# Mutating an antibody interface against a streptococcal cytoplasmic protein

The starting design is an antibody Fv that sits across helices and an adjoining loop of its target, a cytoplasmic protein from Streptococcus. None of the designs has been made or assayed; all structures and binding effects are predictions.

Target sequence: MIMNKFQAFKETLSAESLKAVYDETRLEVASDEREGTEAFSVALATQMAINLIEKYHDWLNDNSK

Starting design: VH: QVQLKESGPGLVAPSQSLSITCTVSGFSVMLNSVNWVRQPPEKGLEWLGMIIVLDFTFYNSALKSRLSITKDNSKSQVFLKMNSLQTDDTARYYCAMARRRYGFSYWGQGTLVTVSA VL: NIMMTQSPSSLAVSAGEKVTMSCKSSQSLSGSDLYGRLYAWYQQKPGQSPKLLIYWASNRASGVPDRFTGSGSGTDFTLTINSVQTEDLAVYYCHQRLFRQTFGGGTKLEIK

Predicted structure:
């Protein structure tokens, strides 16, 4: 491996692909009257992070060997 | 392999509270959402609510005042509590989880709860 | 909340026939990239837990035969079984996942 796999994965991200991950995240974090609160924002950010880690895990599997 | 199993009281008197436990194996309840769905005998499915990361909860708006969903990540358990039971709360109660934001790919067997005097 | 209305409520057909059932939402499930991801179909055979058939409006779940086809957009969605088999005896539910999730009332399929 000439390039670090994590660095290679980061280079696949774009505004469009990050928006797609966010849109998928909104299936799990439903909107309600709490939108805009710190607690809701932290839950949303946490779920987004988990979904990005999952995307990296999928990318690793597709790009192993 | 992901498995879900509900455990509940079977018979409950009207006006009392229901407590059901969903025990999950094969993946983390800390990192994944768990949903509750019920089905009265010979009737359709009704979504009750869910618990997601950081214990954030969402409820069926018609039932919200009677529902509480909590979890214990260290035991891989999710709890449903419903107050002020009536006979029309008689149903099979399921826990369910989505794989990868698909629909509910994993369901427990469900546990029957009968509300009767 | 978004209401999901399924039709017909029940039907009986002979094995080999084509079946179409519908589900209509009370408001459009359209949104940027989310609209197709908000919609699923489940099969529930007698005495069993529901089983995911179709996710994202038209994608078959793992192990689901290709005779099952999901389609639709906006407020109108359909499940089609091209050539019904005896093991398809079940109730079929649609499910929307936007905000407060809701199921349709179900379509009961019987085989003559």
């Amino acid at each position: 491996m000439i390039m670090n796999k994590f660095q290679a994965f980061k280079e696949t991200l774009s505004a469009e692909s990050l928006k797609a991950v966010y849109d998928e995240t909104r299936l799990e974090v439903a909107s309600d009257e709490r939108e805009g609160t710190e607690a809701f924002s932290v839950a949303l950010a946490t779920q987004m992070a988990i979904n990005l880690i999952e995307k990296y895990h999928d990318w690793l599997n597709d790009n192993s060997k | 392999q992901v498995q879900l199993k509900e455990s509940g009281p079977g018979l409950v008197a009207p006006s009392q509270s229901l407590s059901i436990t969903c025990t999950v194996s094969g993946f983390s309840v800390m990192l994944n959402s768990v949903n509750w769905v019920r089905q009265p005998p010979e009737k359709g499915l009704e979504w009750l609510g869910m618990i997601i990361v950081l214990d954030f909860t969402f409820y069926n708006s018609a039932l919200k005042s009677r529902l509480s969903i909590t979890k214990d990540n260290s035991k891989s358990q999710v709890f449903l509590k419903m107050n002020s039971l009536q006979t029309d709360d008689t149903a099979r109660y399921y826990c369910a989880m989505a794989r990868r934001r698909y629909g509910f790919s994993y369901w427990g067997q469900g546990t029957l709860v009968t509300v009767s005097a | 909340n978004i209401m999901m209305t399924q039709s017909p409520s029940s039907l009986a057909v002979s094995a080999g026939e084509k079946v179409t059932m519908s589900c209509k939402s009370s408001q459009s499930l359209s949104g940027s990239d989310l609209y197709g991801r908000l919609y699923a179909w489940y099969q529930q055979k007698p005495g069993q837990s529901p089983k995911l058939l179709i996710y994202w409006a038209s994608n078959r779940a793992s192990g689901v035969p290709d005779r099952f086809t999901g389609s639709g957009s906006g407020t109108d969605f359909t499940l089609t079984i091209n050539s019904v088999q005896t093991e398809d005896l079940a109730v079929y539910y649609c499910h929307q996942r936007l905000f407060r999730q809701t199921f349709g009332g179900g379509t009961k399929l019987e085989i003559k």

Numbering is sequential along each chain. Antibody residues are marked heavy or light, and all others belong to the target.

In CDR-H2, heavy Val53, Leu54 and Phe56 cover the surface around target Ala43 and Thr46, while heavy Ile52 and Phe58 meet the target loop at Val29. In CDR-H3, heavy Arg100 and Arg101 form salt bridges with an acidic patch comprising target Glu24, Glu28, Glu54 and Asp58. In CDR-L1, light Leu34, Arg37 and Leu38 gather around target Leu27. Each round mutates the incumbent, the best design so far.

## Round 1. Heavy Phe58Met and heavy Arg100Lys

Predicted binding is weaker with heavy Phe58Met and heavy Arg100Lys. Methionine keeps the ring's contact with target Ala30 but trades Val29 for Ser31, and lysine retains the salt bridge to Asp58 but not to Glu54. Heavy Thr57 also loses its backbone hydrogen bond to target Arg34, so the cost may be spread over several sites.

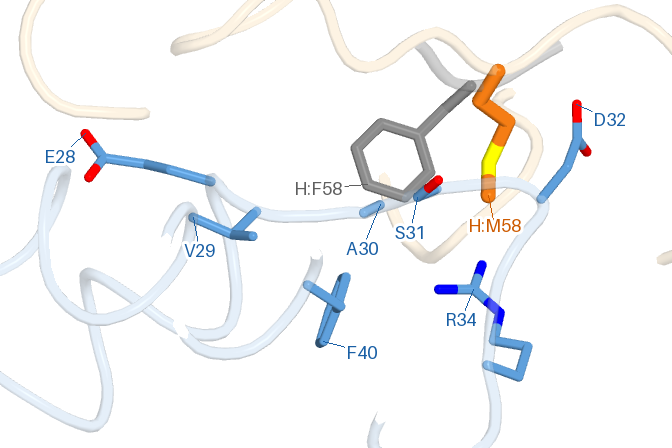
Heavy Phe58Met near target Val29, Ala30 and Ser31, with the old side chain gray, the new one orange and target residues blue. These views use one predicted model apiece and draw its polar contacts as dashes; a bond that most other predictions lack is treated as absent in the text.

## Round 2. Heavy Leu31Arg and heavy Thr57Ile

Heavy Leu31Arg with heavy Thr57Ile is predicted to destabilize the complex greatly. In the incumbent, the leucine rests on target Ile50 and the threonine makes the backbone hydrogen bond to Arg34. The variant cannot be placed reliably, but a charge beside Ile50 plausibly spoils a hydrophobic contact.

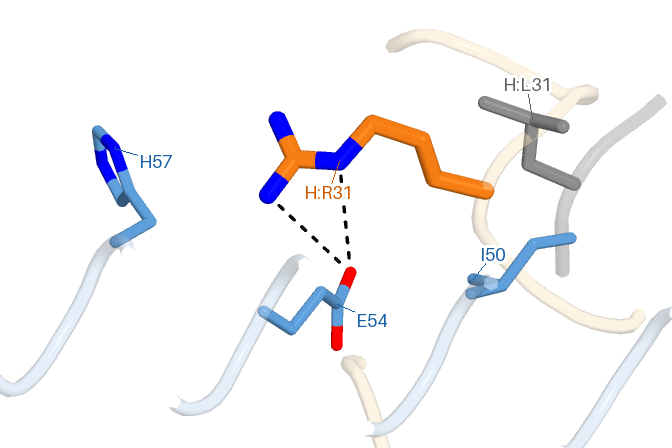
Heavy Leu31Arg with target Ile50, Glu54 and His57.

## Round 3. Heavy Val53Thr and light Leu34His

With heavy Val53Thr and light Leu34His, predicted affinity decreases. The valine lies against target Thr46 and Gln47, and the leucine against Asp23 and Leu27. Both replacements add polarity where nonpolar packing may be preferred, although the variant's position is too uncertain to confirm this.

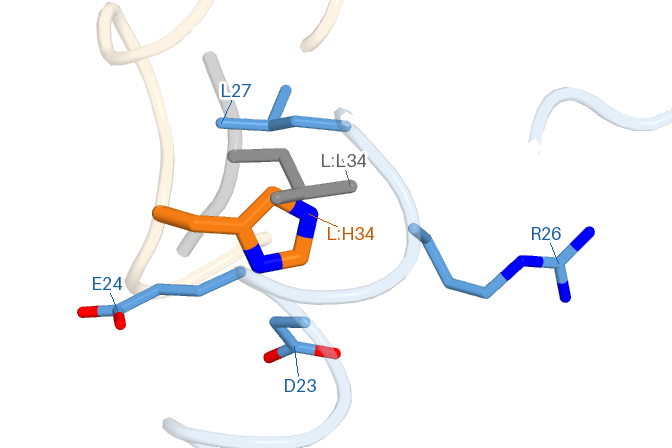
Light Leu34His, overlaid on the earlier design's pose, near target Asp23 and Leu27.

## Round 4. Heavy Phe58Asn and light Arg100Asn

The modelled interaction gets weaker when heavy Phe58Asn joins light Arg100Asn. The heavy asparagine hydrogen-bonds to the backbone of target Ala30 but gives up the ring's packing against Val29 and Ala30. The light asparagine loses the salt bridge to Asp32. One new hydrogen bond apparently cannot repay these losses, and the starting design remains the incumbent.

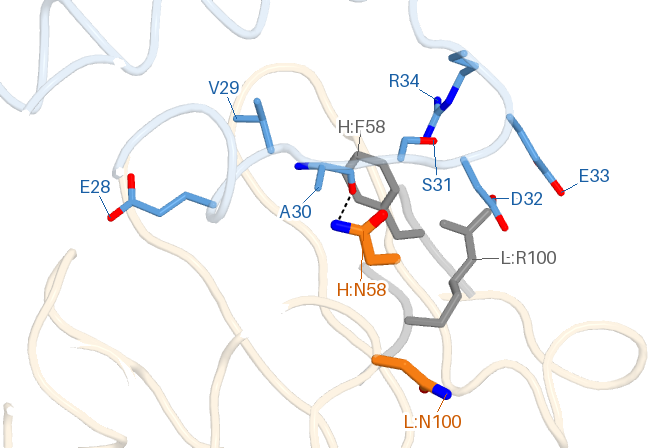
Heavy Phe58Asn and light Arg100Asn beside target Val29, Ala30 and Asp32.

## Round 5. Heavy Leu54Arg and heavy Phe58Tyr

With heavy Leu54Arg and heavy Phe58Tyr, the design is predicted to bind more tightly and becomes the incumbent. Arginine keeps leucine's contacts with target Val42 and Thr46 and adds Ala43, presumably using its long aliphatic stem. Tyrosine gives up Val29 but both touches Ala30 and hydrogen-bonds to its backbone. Either mutation could supply the gain, which comes even though heavy Arg100 loses its salt bridge to target Glu54.

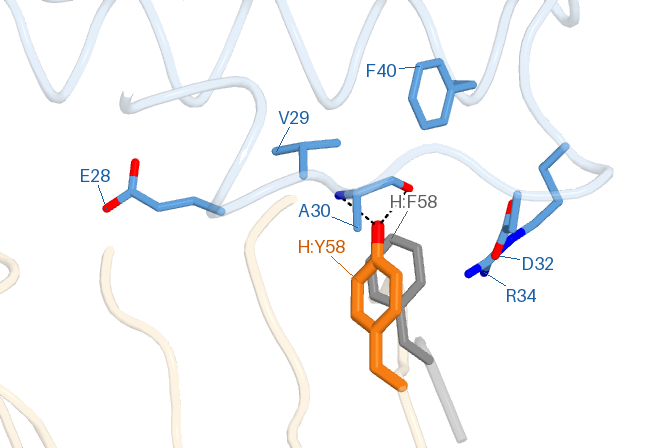
Heavy Phe58Tyr beside target Val29 and Ala30.

## Round 6. Heavy Tyr58Arg and light Phe99Ile

Predicted affinity decreases sharply with heavy Tyr58Arg and light Phe99Ile. No dependable structure emerges. Since the phenylalanine only grazes target Ala30 in the incumbent, removing the tyrosine that grips this residue seems the likelier cause.

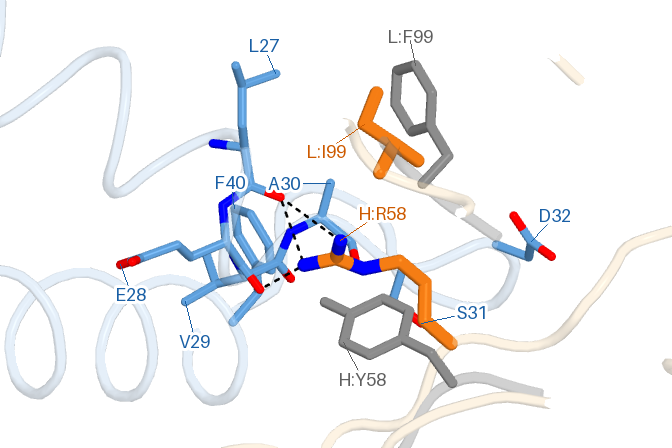
Heavy Tyr58Arg and light Phe99Ile around target Val29, Ala30 and Ser31.

## Round 7. Heavy Phe56Leu and heavy Arg100Glu

Together, heavy Phe56Leu and heavy Arg100Glu are predicted to destabilize the complex. Leucine keeps target Arg34 and Ala43 but no longer reaches Ala39 or Phe40. Glutamate forfeits the salt bridge to Asp58 and finds no lasting partner, probably because the acidic patch repels it.

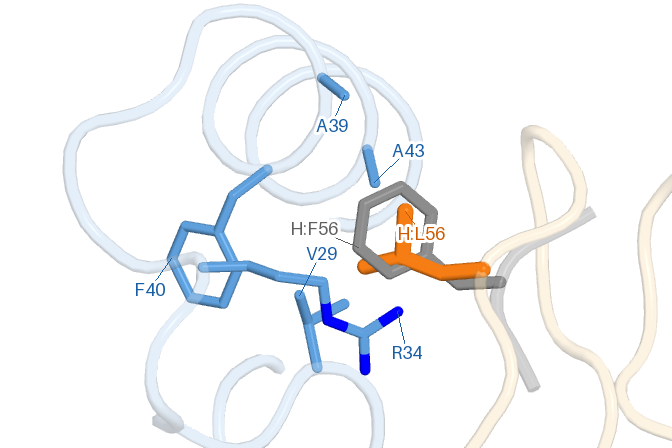
Heavy Phe56Leu among target Arg34, Ala39, Phe40 and Ala43.

## Round 8. Heavy Val53Gln and light Arg37Val

Heavy Val53Gln and light Arg37Val make predicted binding much weaker. The incumbent's valine fits against target Ala43, Thr46 and Gln47, where a longer polar side chain may be awkward. The light mutation removes the charge that pairs with Glu24. The variant's own contacts cannot be assigned with confidence.

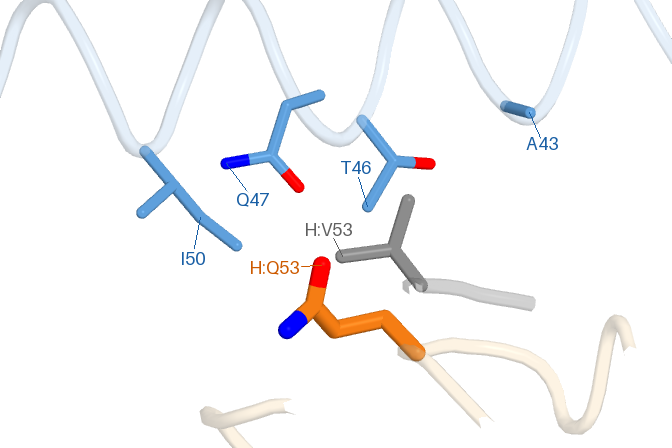
Heavy Val53Gln facing target Ala43, Thr46 and Gln47.

## Round 9. Heavy Arg54Met and heavy Tyr58Glu

The variant carrying heavy Arg54Met and heavy Tyr58Glu is predicted to bind far more weakly. Its placement is unresolved. Methionine could in principle preserve arginine's packing around target Val42, whereas glutamate replaces the ring at Ala30 with a negative charge that may suit the loop bearing Asp32 and Glu33 poorly.

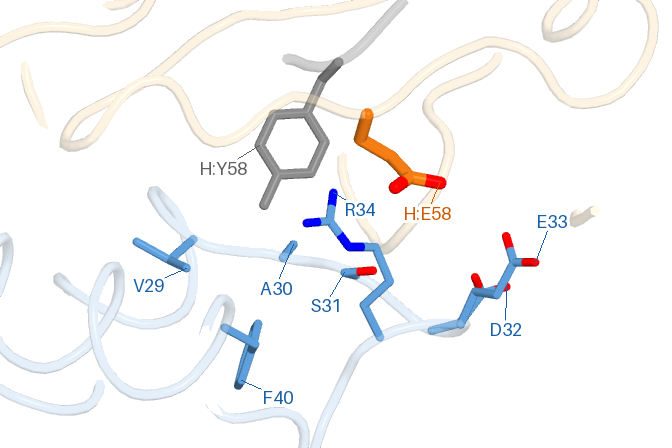
Heavy Tyr58Glu near target Ala30, Asp32 and Glu33.

## Round 10. Heavy Ile52Arg and heavy Arg101Lys

With heavy Ile52Arg and heavy Arg101Lys, the modelled interaction gets much weaker. The first puts a charge at the hydrophobic contact with target Val29. The second removes a guanidinium group that engages Glu24, Glu28, Glu54 and Asn51, a network that lysine's single amine would probably struggle to sustain. Without a trustworthy structure, both explanations remain tentative.

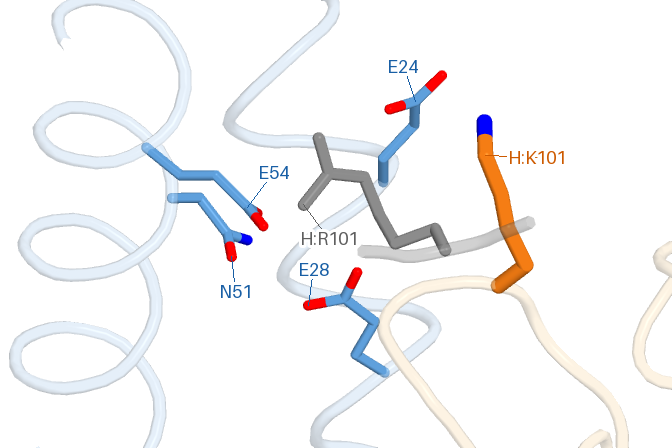
Heavy Arg101Lys among target Glu24, Glu28, Asn51 and Glu54.

## Round 11. Light Leu38Ile and light Phe99Gly

Predicted affinity increases with light Leu38Ile and light Phe99Gly, and both are carried forward. Isoleucine preserves the contact with target Leu27, while glycine, like the ring before it, only brushes the target. Light Arg100 gains a salt bridge to target Asp32, though it also approaches the positive Arg34. Shedding an underused ring may let CDR-L3 settle differently, but the two mutations are not separated.

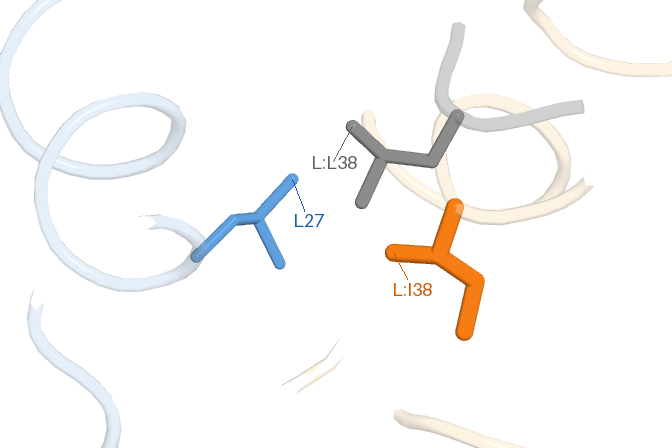
Light Leu38Ile against target Leu27.

## Round 12. Heavy Phe56Leu and light Gly31Asp

Heavy Phe56Leu paired with light Gly31Asp is predicted to stabilize the complex, giving a new incumbent. Leucine again keeps only target Arg34 and Ala43, and light position 31 makes no persistent contact before or after. These contacts do not explain the gain, which may be indirect: heavy Arg100 now leans on target Glu54, and light Tyr35 on target Leu27. The result suggests that the charge reversal is the liability in round 7, although the backgrounds differ.

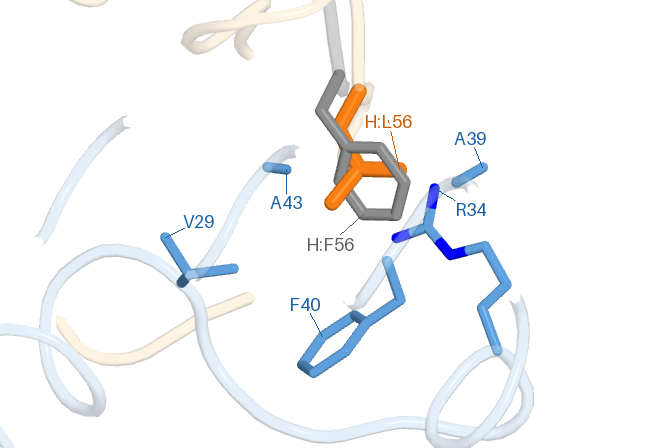
Heavy Phe56Leu with target Arg34, Phe40 and Ala43.

## Round 13. Heavy Val53Tyr and heavy Arg101Ser

Predicted binding is far weaker after heavy Val53Tyr and heavy Arg101Ser. Tyrosine keeps target Ala43 and Thr46 but loses Gln47, and its CDR-H2 neighbours shed some packing. Serine touches Glu24 and Leu27 but abandons arginine's salt bridges and its hydrogen bond to Asn51. New bridges from heavy Arg100 to target Glu24 and from light Asp33 to target Lys19 apparently fail to compensate.

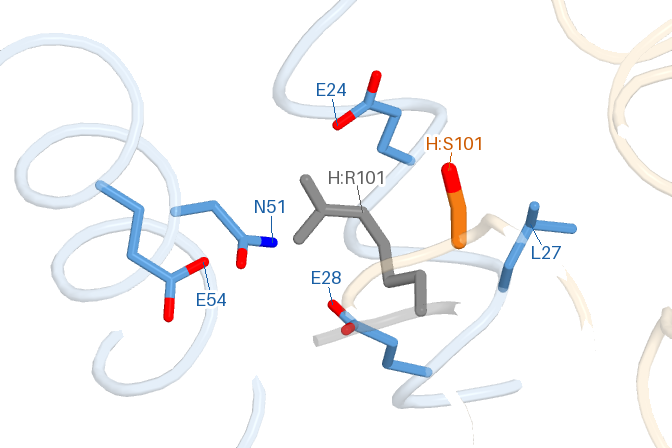
Heavy Arg101Ser with target Glu24, Leu27, Glu28, Asn51 and Glu54.

## Round 14. Heavy Leu56Asn and light Gly99Arg

Combining heavy Leu56Asn with light Gly99Arg greatly decreases predicted affinity. Asparagine offers less nonpolar surface to target Arg34 and Ala43, and arginine adds bulk and charge where glycine skims Ala30. Either could be responsible, and the variant's binding geometry is uncertain.

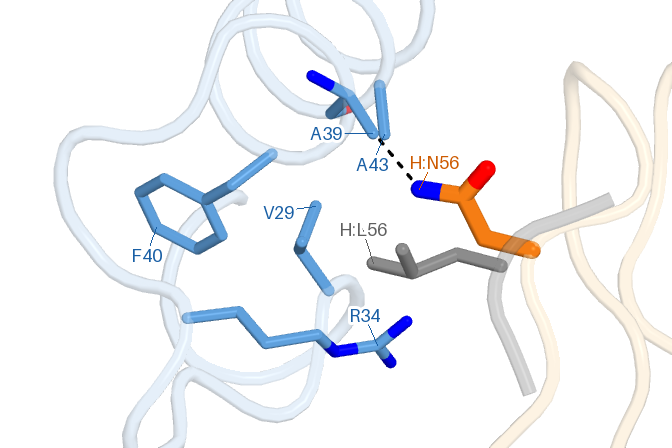
Heavy Leu56Asn near target Arg34 and Ala43.

## Round 15. Heavy Val53Arg and light Arg100Lys

The modelled interaction gets far weaker with heavy Val53Arg and light Arg100Lys, so the incumbent stands. Arginine may be too large for valine's site against target Ala43, Thr46 and Gln47, and lysine may not reproduce the bridges to Asp32 and Glu33. No reliable pose is available to check either idea.

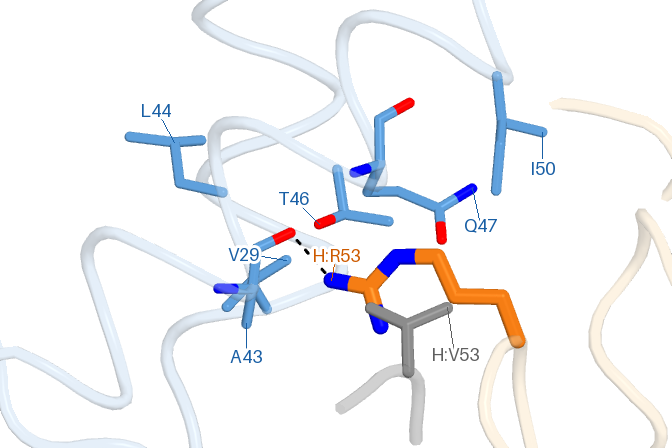
Heavy Val53Arg facing target Ala43, Thr46 and Gln47.

## The final design

The best design is that of round 12, which is predicted to bind far more tightly than the start, through a confidently modelled interface. It carries heavy Leu54Arg, Phe56Leu and Phe58Tyr, and light Gly31Asp, Leu38Ile and Phe99Gly.

Final design: VH: QVQLKESGPGLVAPSQSLSITCTVSGFSVMLNSVNWVRQPPEKGLEWLGMIIVRDLTYYNSALKSRLSITKDNSKSQVFLKMNSLQTDDTARYYCAMARRRYGFSYWGQGTLVTVSA VL: NIMMTQSPSSLAVSAGEKVTMSCKSSQSLSDSDLYGRIYAWYQQKPGQSPKLLIYWASNRASGVPDRFTGSGSGTDFTLTINSVQTEDLAVYYCHQRLGRQTFGGGTKLEIK

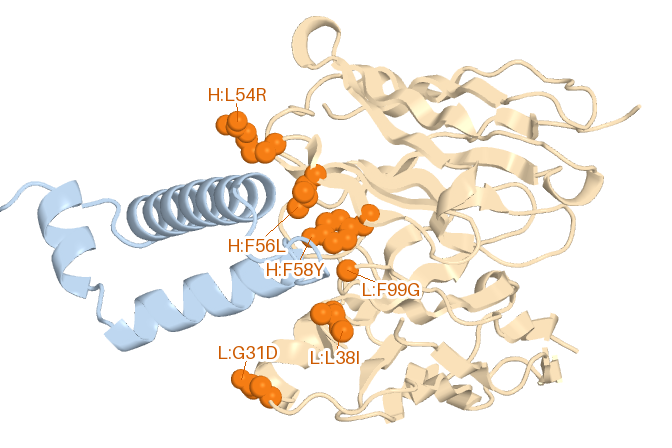
The final complex, with the target pale blue, the antibody pale orange and side chains that differ from the start as orange spheres.

## What this target wants from a binder

Because all mutations come in pairs, preferences at single positions are inferred. The predictions favor arginines facing the target's acids: heavy Arg101 amid Glu24, Glu28 and Glu54, heavy Arg100 at Asp58, light Arg37 at Glu24, and light Arg100 at Asp32 and Glu33.

They also favor aliphatic packing, with heavy Leu31 on target Ile50, heavy Ile52 on Val29, compact heavy Val53 beside Thr46, and light Leu34 and Ile38 around target Leu27. Heavy position 54 accepts arginine's long stem, and heavy 56 accepts leucine. At heavy 58 the preference is tyrosine, which combines packing with a hydrogen bond to the backbone of target Ala30, while light 99 needs no side chain.

Designs are predicted to fare worse when they replace the arginines that form salt bridges, put larger or more polar residues at heavy 53, add polarity at heavy 56 or light 34, or place charge at heavy 31, 52 or 58.